The binder covers a mostly helical surface of a putative anti-sigma regulatory factor, a serine/threonine protein kinase from Catenulispora. One stretch of this surface is rich in charged side chains, and another carries leucines, a methionine and threonines beside an acidic loop.

Target: MTQSVEAAPRHSRIRTQRGPSAVLTVPARKDYVVIIRSAVAQLAACAGFTTREISDLRLAVNEACALLVTGQQSTGVIECRADVGAALNDAPGDVLRVTLAAPTGAFDTPDTDGLGWTMMTALVDAVAWAQDGVTARVDLKVRRGVRTG

Starting design, a 65-residue minibinder: DDDDANLEPLGARPIRESEGYTTHLIRARNPSGKILYFLTIEDPDGDVRRKRITEEQFDEFAREA

Predicted starting complex, target first:
Amino acid sequence: MTQSVEAAPRHSRIRTQRGPSAVLTVPARKDYVVIIRSAVAQLAACAGFTTREISDLRLAVNEACALLVTGQQSTGVIECRADVGAALNDAPGDVLRVTLAAPTGAFDTPDTDGLGWTMMTALVDAVAWAQDGVTARVDLKVRRGVRTG
Amino acid sequence: DDDDANLEPLGARPIRESEGYTTHLIRARNPSGKILYFLTIEDPDGDVRRKRITEEQFDEFAREA
């Protein structure tokens, strides 16, 4: 695609000059998911997301990690990238994106009709799955509200 | 969503509790008599998120609980 978006997008480029971020890697085991959950929650808190958004995100991260762990051998890892920013000019407020990735060794297809997936779609603003050869990825997005309460 | 308004509840069953959230499976009838199925997640403040699900999902989620 020559995607000439209507205008040169500000591109995938750098965030709007702020955009706290964190990257961490833990073993793909249930015992370590709390570390991802805590780090993502703290990042969201520092970035001014509401308690409600943070609590929903924590639960969604828990479900996303469970999907990735279920498809893993005990020696695998989950890489979590979380960043705030990337808000388009057409969206007021920042967006927190959490990307959770794991190798797809024994992991074939996520159960996107299952309970965990369904819960994630009810908790955050967008959920996506991608598999790129040897890596499975779940993306979660939370739009920061305008302080609606 | 809006086409799910005015539902007659037929049953609710809790299936998960985590982090202060409670998840239920809901079975309800709409005004036209059709049976609809939902998953709901209630946060500690009592706010509820609701997602329409299929009967097959309802049955499977109930088995997993």

Every structure and every shift in binding described here is a computational prediction rather than an observation. Changes are always made in the binder, and each variant is compared with the incumbent, the best design so far.

We begin with phenylalanine 61 to leucine, in the binder's helix, where the ring rests on the target's Asp113, Gly114, Leu115 and Thr118. Once leucine is introduced, the design becomes a weaker binder in the prediction. Leucine reaches only Gly114 and Leu115, which may cost it in this setting. The starting design stays.

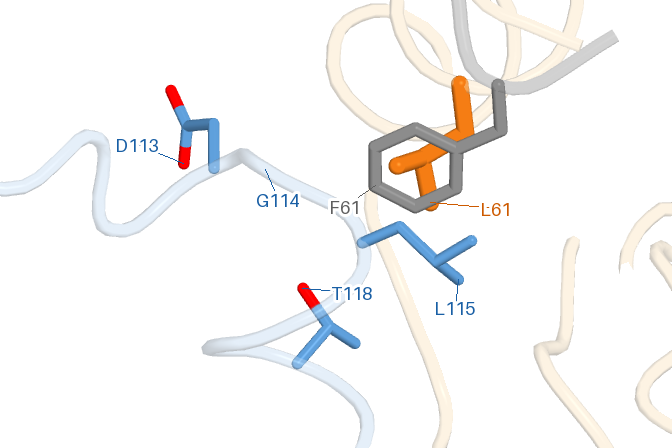
Phenylalanine 61 to leucine, old side chain gray and new orange, with target Asp113, Gly114, Leu115 and Thr118 in blue. In every panel, a dashed line is a polar contact in that particular model; the text counts only contacts that most of the models share.

The next variant combines aspartate 2 to glutamate, proline 9 to lysine and glutamate 60 to lysine. Only Glu60 lies at the interface, near the target's like-charged Asp111. The set is predicted to benefit binding, and it becomes the incumbent. Lys60 forms a salt bridge with Asp111. Turning repulsion into attraction is the likeliest explanation, although that change is not isolated.

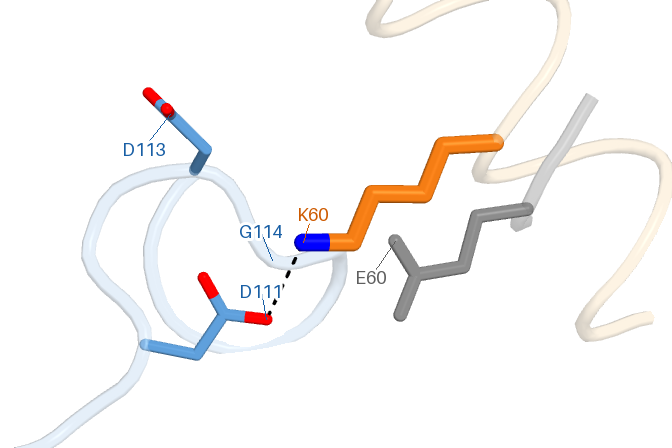
Glutamate 60 to lysine, with target Asp111, Asp113 and Gly114.

Now take isoleucine 41 to alanine, arginine 49 to glutamine, lysine 51 to histidine and glutamate 64 to phenylalanine. On the target, these positions respectively touch Met119 and Leu123, pair with Asp56, graze Thr118 through Ala122, and sit near Asp111. This variant is predicted to bind far more loosely and is dropped. The binder shifts, with His51 hydrogen-bonding to Asp56 and Phe64 meeting Leu115, but these gains apparently cannot replace the lost salt bridge and nonpolar contacts.

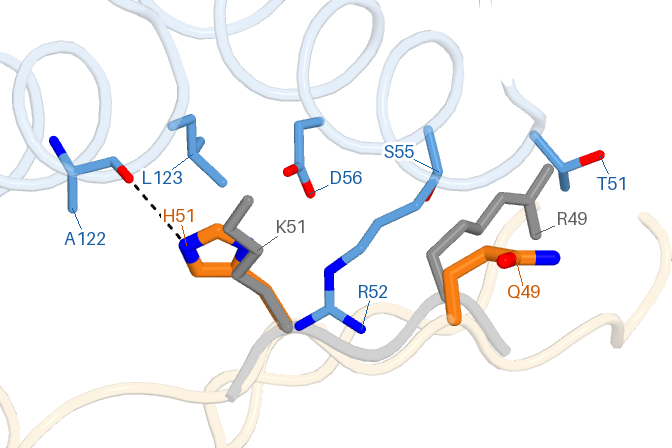
Lysine 51 to histidine and arginine 49 to glutamine near target Asp56, Ala122 and Leu123, with the old binder overlaid on the new pose.

Isoleucine 15 to valine, leucine 39 to tyrosine and isoleucine 41 to valine alter strand residues that together cover the target's Leu115, Thr118, Met119 and Leu123. Once they are made, the binder is expected to grip more loosely than the incumbent, which stays. Val15 only grazes Leu115, Tyr39 loses Thr118, and Val41 trades Leu123 for Leu59, suggesting a poorer nonpolar fit overall.

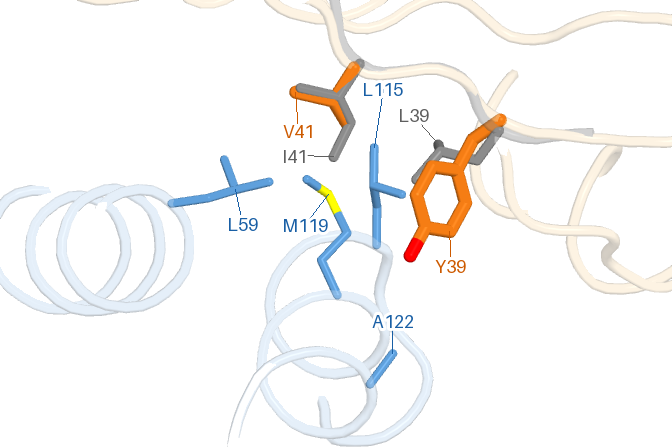
Leucine 39 to tyrosine and isoleucine 41 to valine near target Leu59, Leu115 and Met119, with the old binder overlaid on the new pose.

Arginine 49 to methionine comes alone. The arginine pairs with the target's Asp56, while lying near the like-charged Arg52. Following this change, the target is predicted to be bound far worse, so arginine stays. Methionine reaches Ala122 and Leu123 but has no charge to offer Asp56. The salt bridge seems to outweigh any repulsion from Arg52.

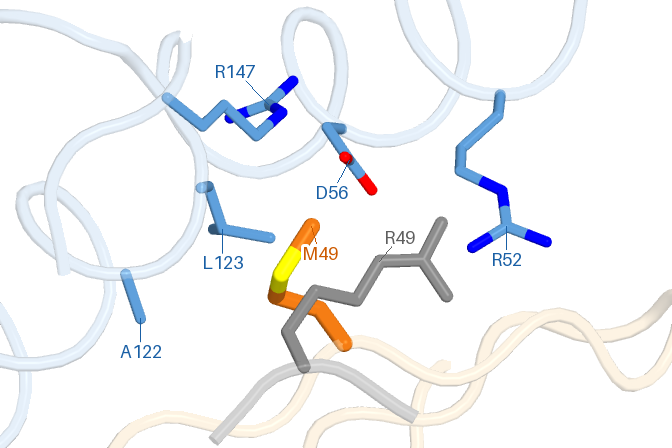
Arginine 49 to methionine, with target Arg52, Asp56, Ala122 and Leu123.

Phenylalanine 61 to leucine returns, now in the design carrying Lys60, where the ring has the same target partners as before. Once leucine is introduced here, the design becomes a tighter binder in the prediction and takes over as incumbent. Leucine again touches just Gly114 and Leu115, but the binder's Gln57 now settles against Asp113 and hydrogen-bonds to Thr118, while its Leu39 loses contacts. A smaller neighbor may give Gln57 room, though the contacts do not fully explain the reversal. The same change can fare differently in different backgrounds.

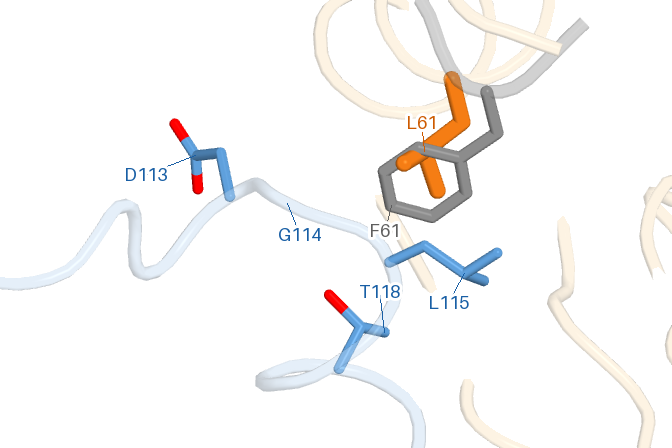
Phenylalanine 61 to leucine, with target Asp113, Gly114, Leu115 and Thr118.

Consider serine 18 to isoleucine, glutamate 19 to methionine, isoleucine 41 to valine and lysine 51 to arginine. Ser18 has no lasting partner, Glu19 pairs with the target's Arg37, Ile41 touches Met119 and Leu123, and Lys51 grazes the helix around Thr118. The combination is predicted to benefit binding, and all four changes carry forward. Met19 spreads across Arg37, Arg58, Leu59 and Asn62, with Ile18 brushing the surface nearby. Val41 keeps its predecessor's partners, and Arg51 lies against Thr118 and Thr121. Arginine stems offer nonpolar surface, so broader packing may repay the lost salt bridge, though no single change can be credited.

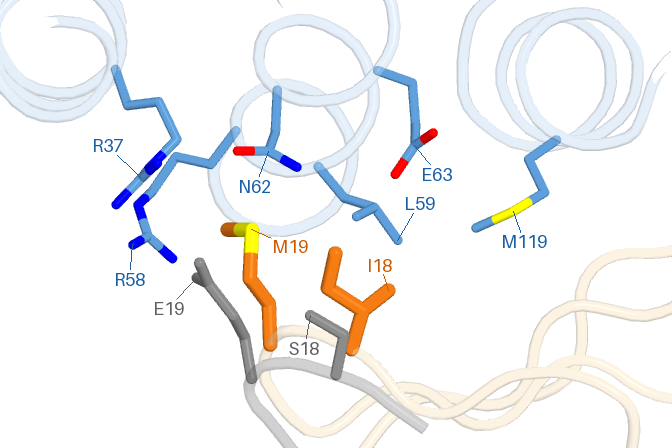
Glutamate 19 to methionine and serine 18 to isoleucine, with target Arg37, Arg58, Leu59 and Asn62.

Next come arginine 16 to lysine, arginine 50 to tyrosine, glutamine 57 to glutamate and leucine 61 to isoleucine. Arg16 pairs with the target's Glu63 and touches Leu115, Arg50 has no steady partner, Gln57 hydrogen-bonds to Asp113's backbone and Thr118, and Leu61 covers Gly114 and Leu115. The modelled variant binds far more loosely and is set aside. Lys16 keeps its partners, but the binder shifts, Ile61 loses Gly114 and Glu57 disengages, perhaps repelled by the acidic loop.

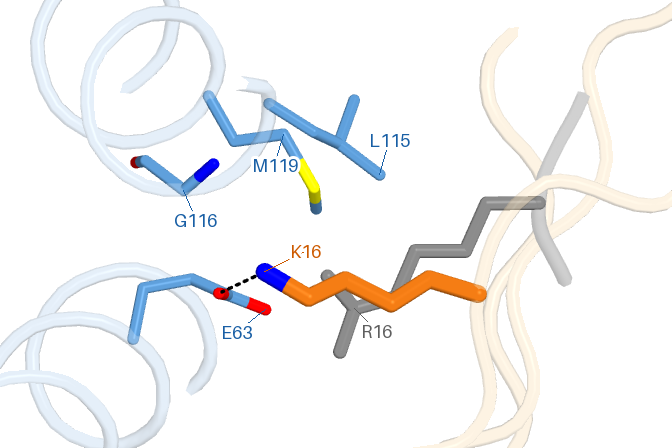
Arginine 16 to lysine, with target Glu63, Leu115 and Met119.

Isoleucine 15 to glutamate, leucine 39 to methionine and valine 41 to serine revisit the strand residues over the target's Leu115, Thr118, Met119 and Leu123. With these made, the predicted grip is far looser, and the incumbent stands. Met39 reaches Met119 and Leu123, but Glu15 loses contact, Ser41 hardly touches anything, and the binder moves. Polar side chains probably suit this greasy patch poorly.

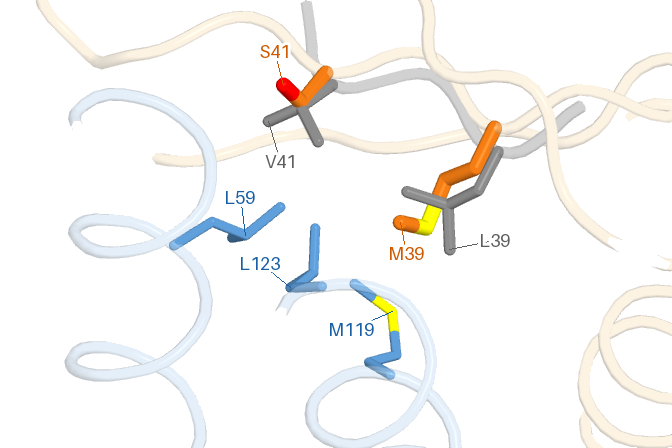
Leucine 39 to methionine and valine 41 to serine near target Leu59, Met119 and Leu123, with the old binder overlaid on the new pose.

Another variant joins leucine 39 to lysine, arginine 49 to glutamine and lysine 60 to leucine. Leu39 touches the target's Thr118 and Met119, while the others pair with Asp56 and Asp111. Following these changes, predicted binding is far worse, and none is kept. No reliable bound arrangement emerges, so we can only suspect the lost salt bridges and the charge introduced beside Met119.

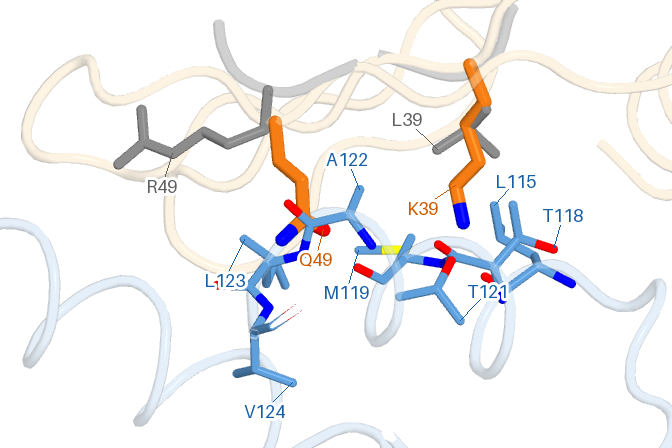
Leucine 39 to lysine and arginine 49 to glutamine near target Thr118, Met119 and Leu123, overlaid on the earlier design's pose.

Leucine 61 to glutamate replaces the side chain covering the target's Gly114 and Leu115. Once it is introduced, the design becomes a far weaker binder in the model, so leucine stays. Glu61 still touches Leu115, but the binder slides, pulling its Ile15 off Leu115 and its Met19 off Arg37 and Arg58. A carboxylate is probably unwelcome between a leucine and an acidic loop.

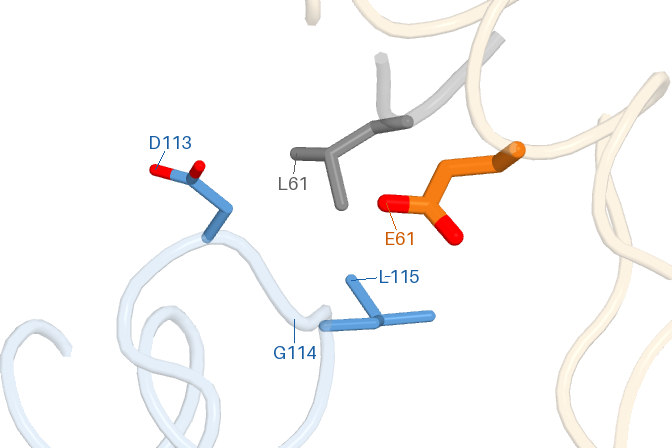
Leucine 61 to glutamate, with target Asp113, Gly114 and Leu115.

Arginine 49 to isoleucine replaces the partner of the target's Asp56, which also touches Arg52 and Ala122. The change is predicted to be strongly detrimental and is discarded. The model cannot place this variant with confidence, but the outcome agrees with methionine's and again points to the salt bridge.

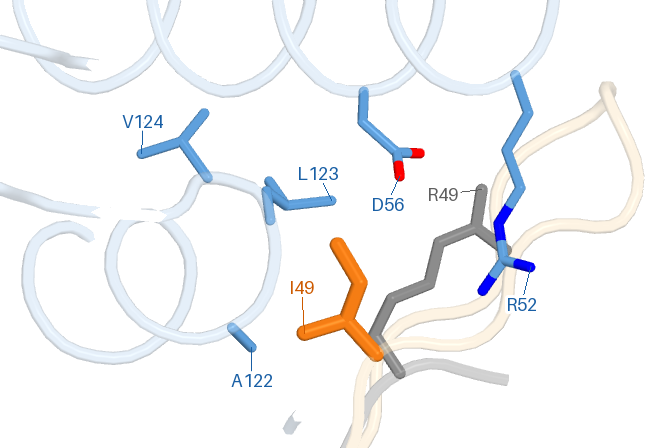
Arginine 49 to isoleucine near target Arg52, Asp56 and Ala122, overlaid on the earlier design's pose.

We turn to lysine 9 to glutamate, arginine 16 to tyrosine, tyrosine 21 to histidine and isoleucine 53 to leucine. Lys9 has no steady partner, and Ile53 just grazes the target's Thr118. Arg16 pairs with Glu63, while Tyr21 hydrogen-bonds to Ser55 and Asp56 and touches Leu59 and Leu123. This variant is predicted to bind more loosely and is not kept. Tyr16 offers Glu63 only a hydrogen bond, and the shorter His21 loses Asp56 and Leu123. Either could contribute.

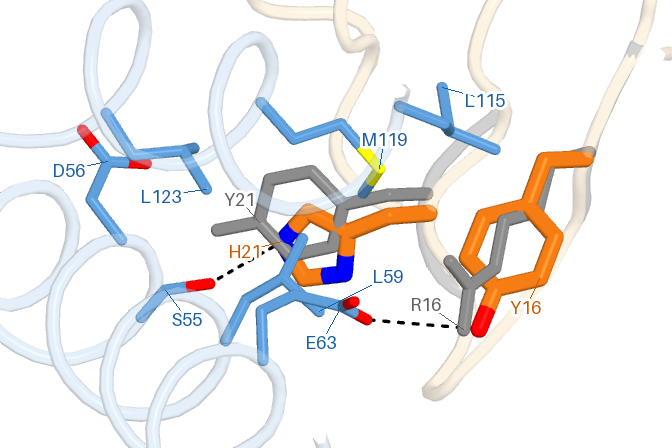
Tyrosine 21 to histidine and arginine 16 to tyrosine, with target Ser55, Asp56, Leu59 and Glu63.

Isoleucine 15 to leucine, arginine 51 to lysine and lysine 60 to asparagine affect contacts with the target's Leu115, its Thr118 and Thr121, and its Asp111, respectively. Once they are made, the computed grip is looser than the incumbent's, so they are dropped. Lys51 keeps both threonines and adds Ala122, making Leu15's faint contact and the lost Asp111 salt bridge likelier causes.

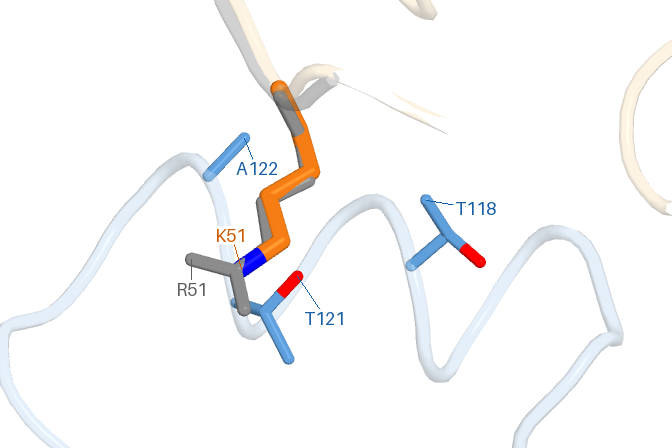
Arginine 51 to lysine, with target Thr118, Thr121 and Ala122.

Now combine tyrosine 21 to phenylalanine, valine 41 to arginine, arginine 51 to alanine and leucine 61 to glutamine. The originals contact the target around Asp56, Met119, Thr118 and Leu115, respectively. Following these changes, the target is expected to be bound far worse, and the incumbent holds. The binder's placement is uncertain, but phenylalanine lacks the hydrogen-bonding hydroxyl, and Arg41 would bring charge to a nonpolar patch.

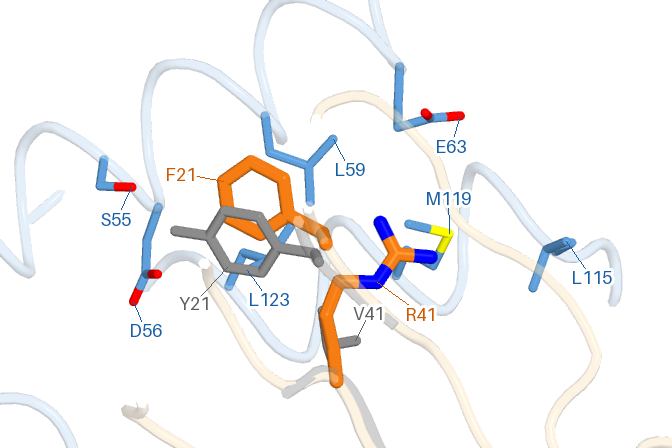
Tyrosine 21 to phenylalanine and valine 41 to arginine near target Ser55, Asp56, Met119 and Leu123, overlaid on the earlier design's pose.

Arginine 16 to serine, arginine 49 to tyrosine, arginine 50 to glutamine and arginine 51 to asparagine replace the partners of the target's Glu63, Asp56, Thr118 and Thr121, along with the unengaged Arg50. Once these are introduced, the design becomes a far weaker binder in the prediction and is rejected. No trustworthy complex emerges, plausibly because so much positive charge is removed opposite acidic residues.

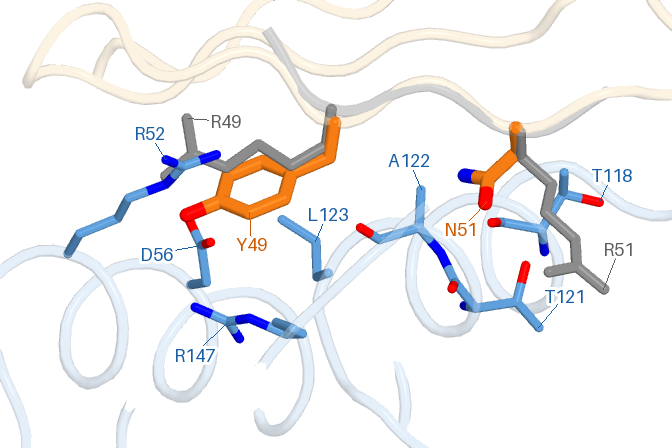
Arginine 49 to tyrosine and arginine 51 to asparagine near target Asp56, Thr118 and Thr121, overlaid on the earlier design's pose.

The best design is therefore the incumbent carrying Glu2, Lys9, Ile18, Met19, Val41, Arg51, Lys60 and Leu61. It is predicted to bind far better than the start, with a confidently modelled interface.

Final design: DEDDANLEKLGARPIREIMGYTTHLIRARNPSGKILYFLTVEDPDGDVRRRRITEEQFDKLAREA

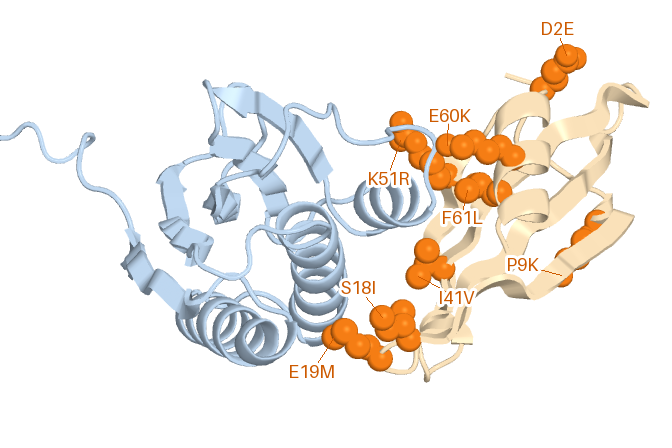
The final complex, target pale blue and binder pale orange, with side chains that differ from the start as orange spheres.

What does this target want? The predictions favor positive binder residues opposite its acids: most clearly Arg49 against Asp56, and, on evidence from combined changes, Lys60 against Asp111 and Arg16 against Glu63. They favor nonpolar side chains at binder positions 15, 39, 41 and 61 over the target's Leu115, Met119 and Leu123, with the best size at 61 depending on the background. The preferred design also has Tyr21 hydrogen-bonding to the target's Ser55 and Asp56, Gln57 to Asp113's backbone and Thr118, Met19 lying across Arg37, Arg58 and Leu59, and Arg51 along Thr118 and Thr121. The predictions argue against uncharged replacements for the binder's Arg49, polar or charged groups on the nonpolar patch, and added negative charge beside the target's acidic loop.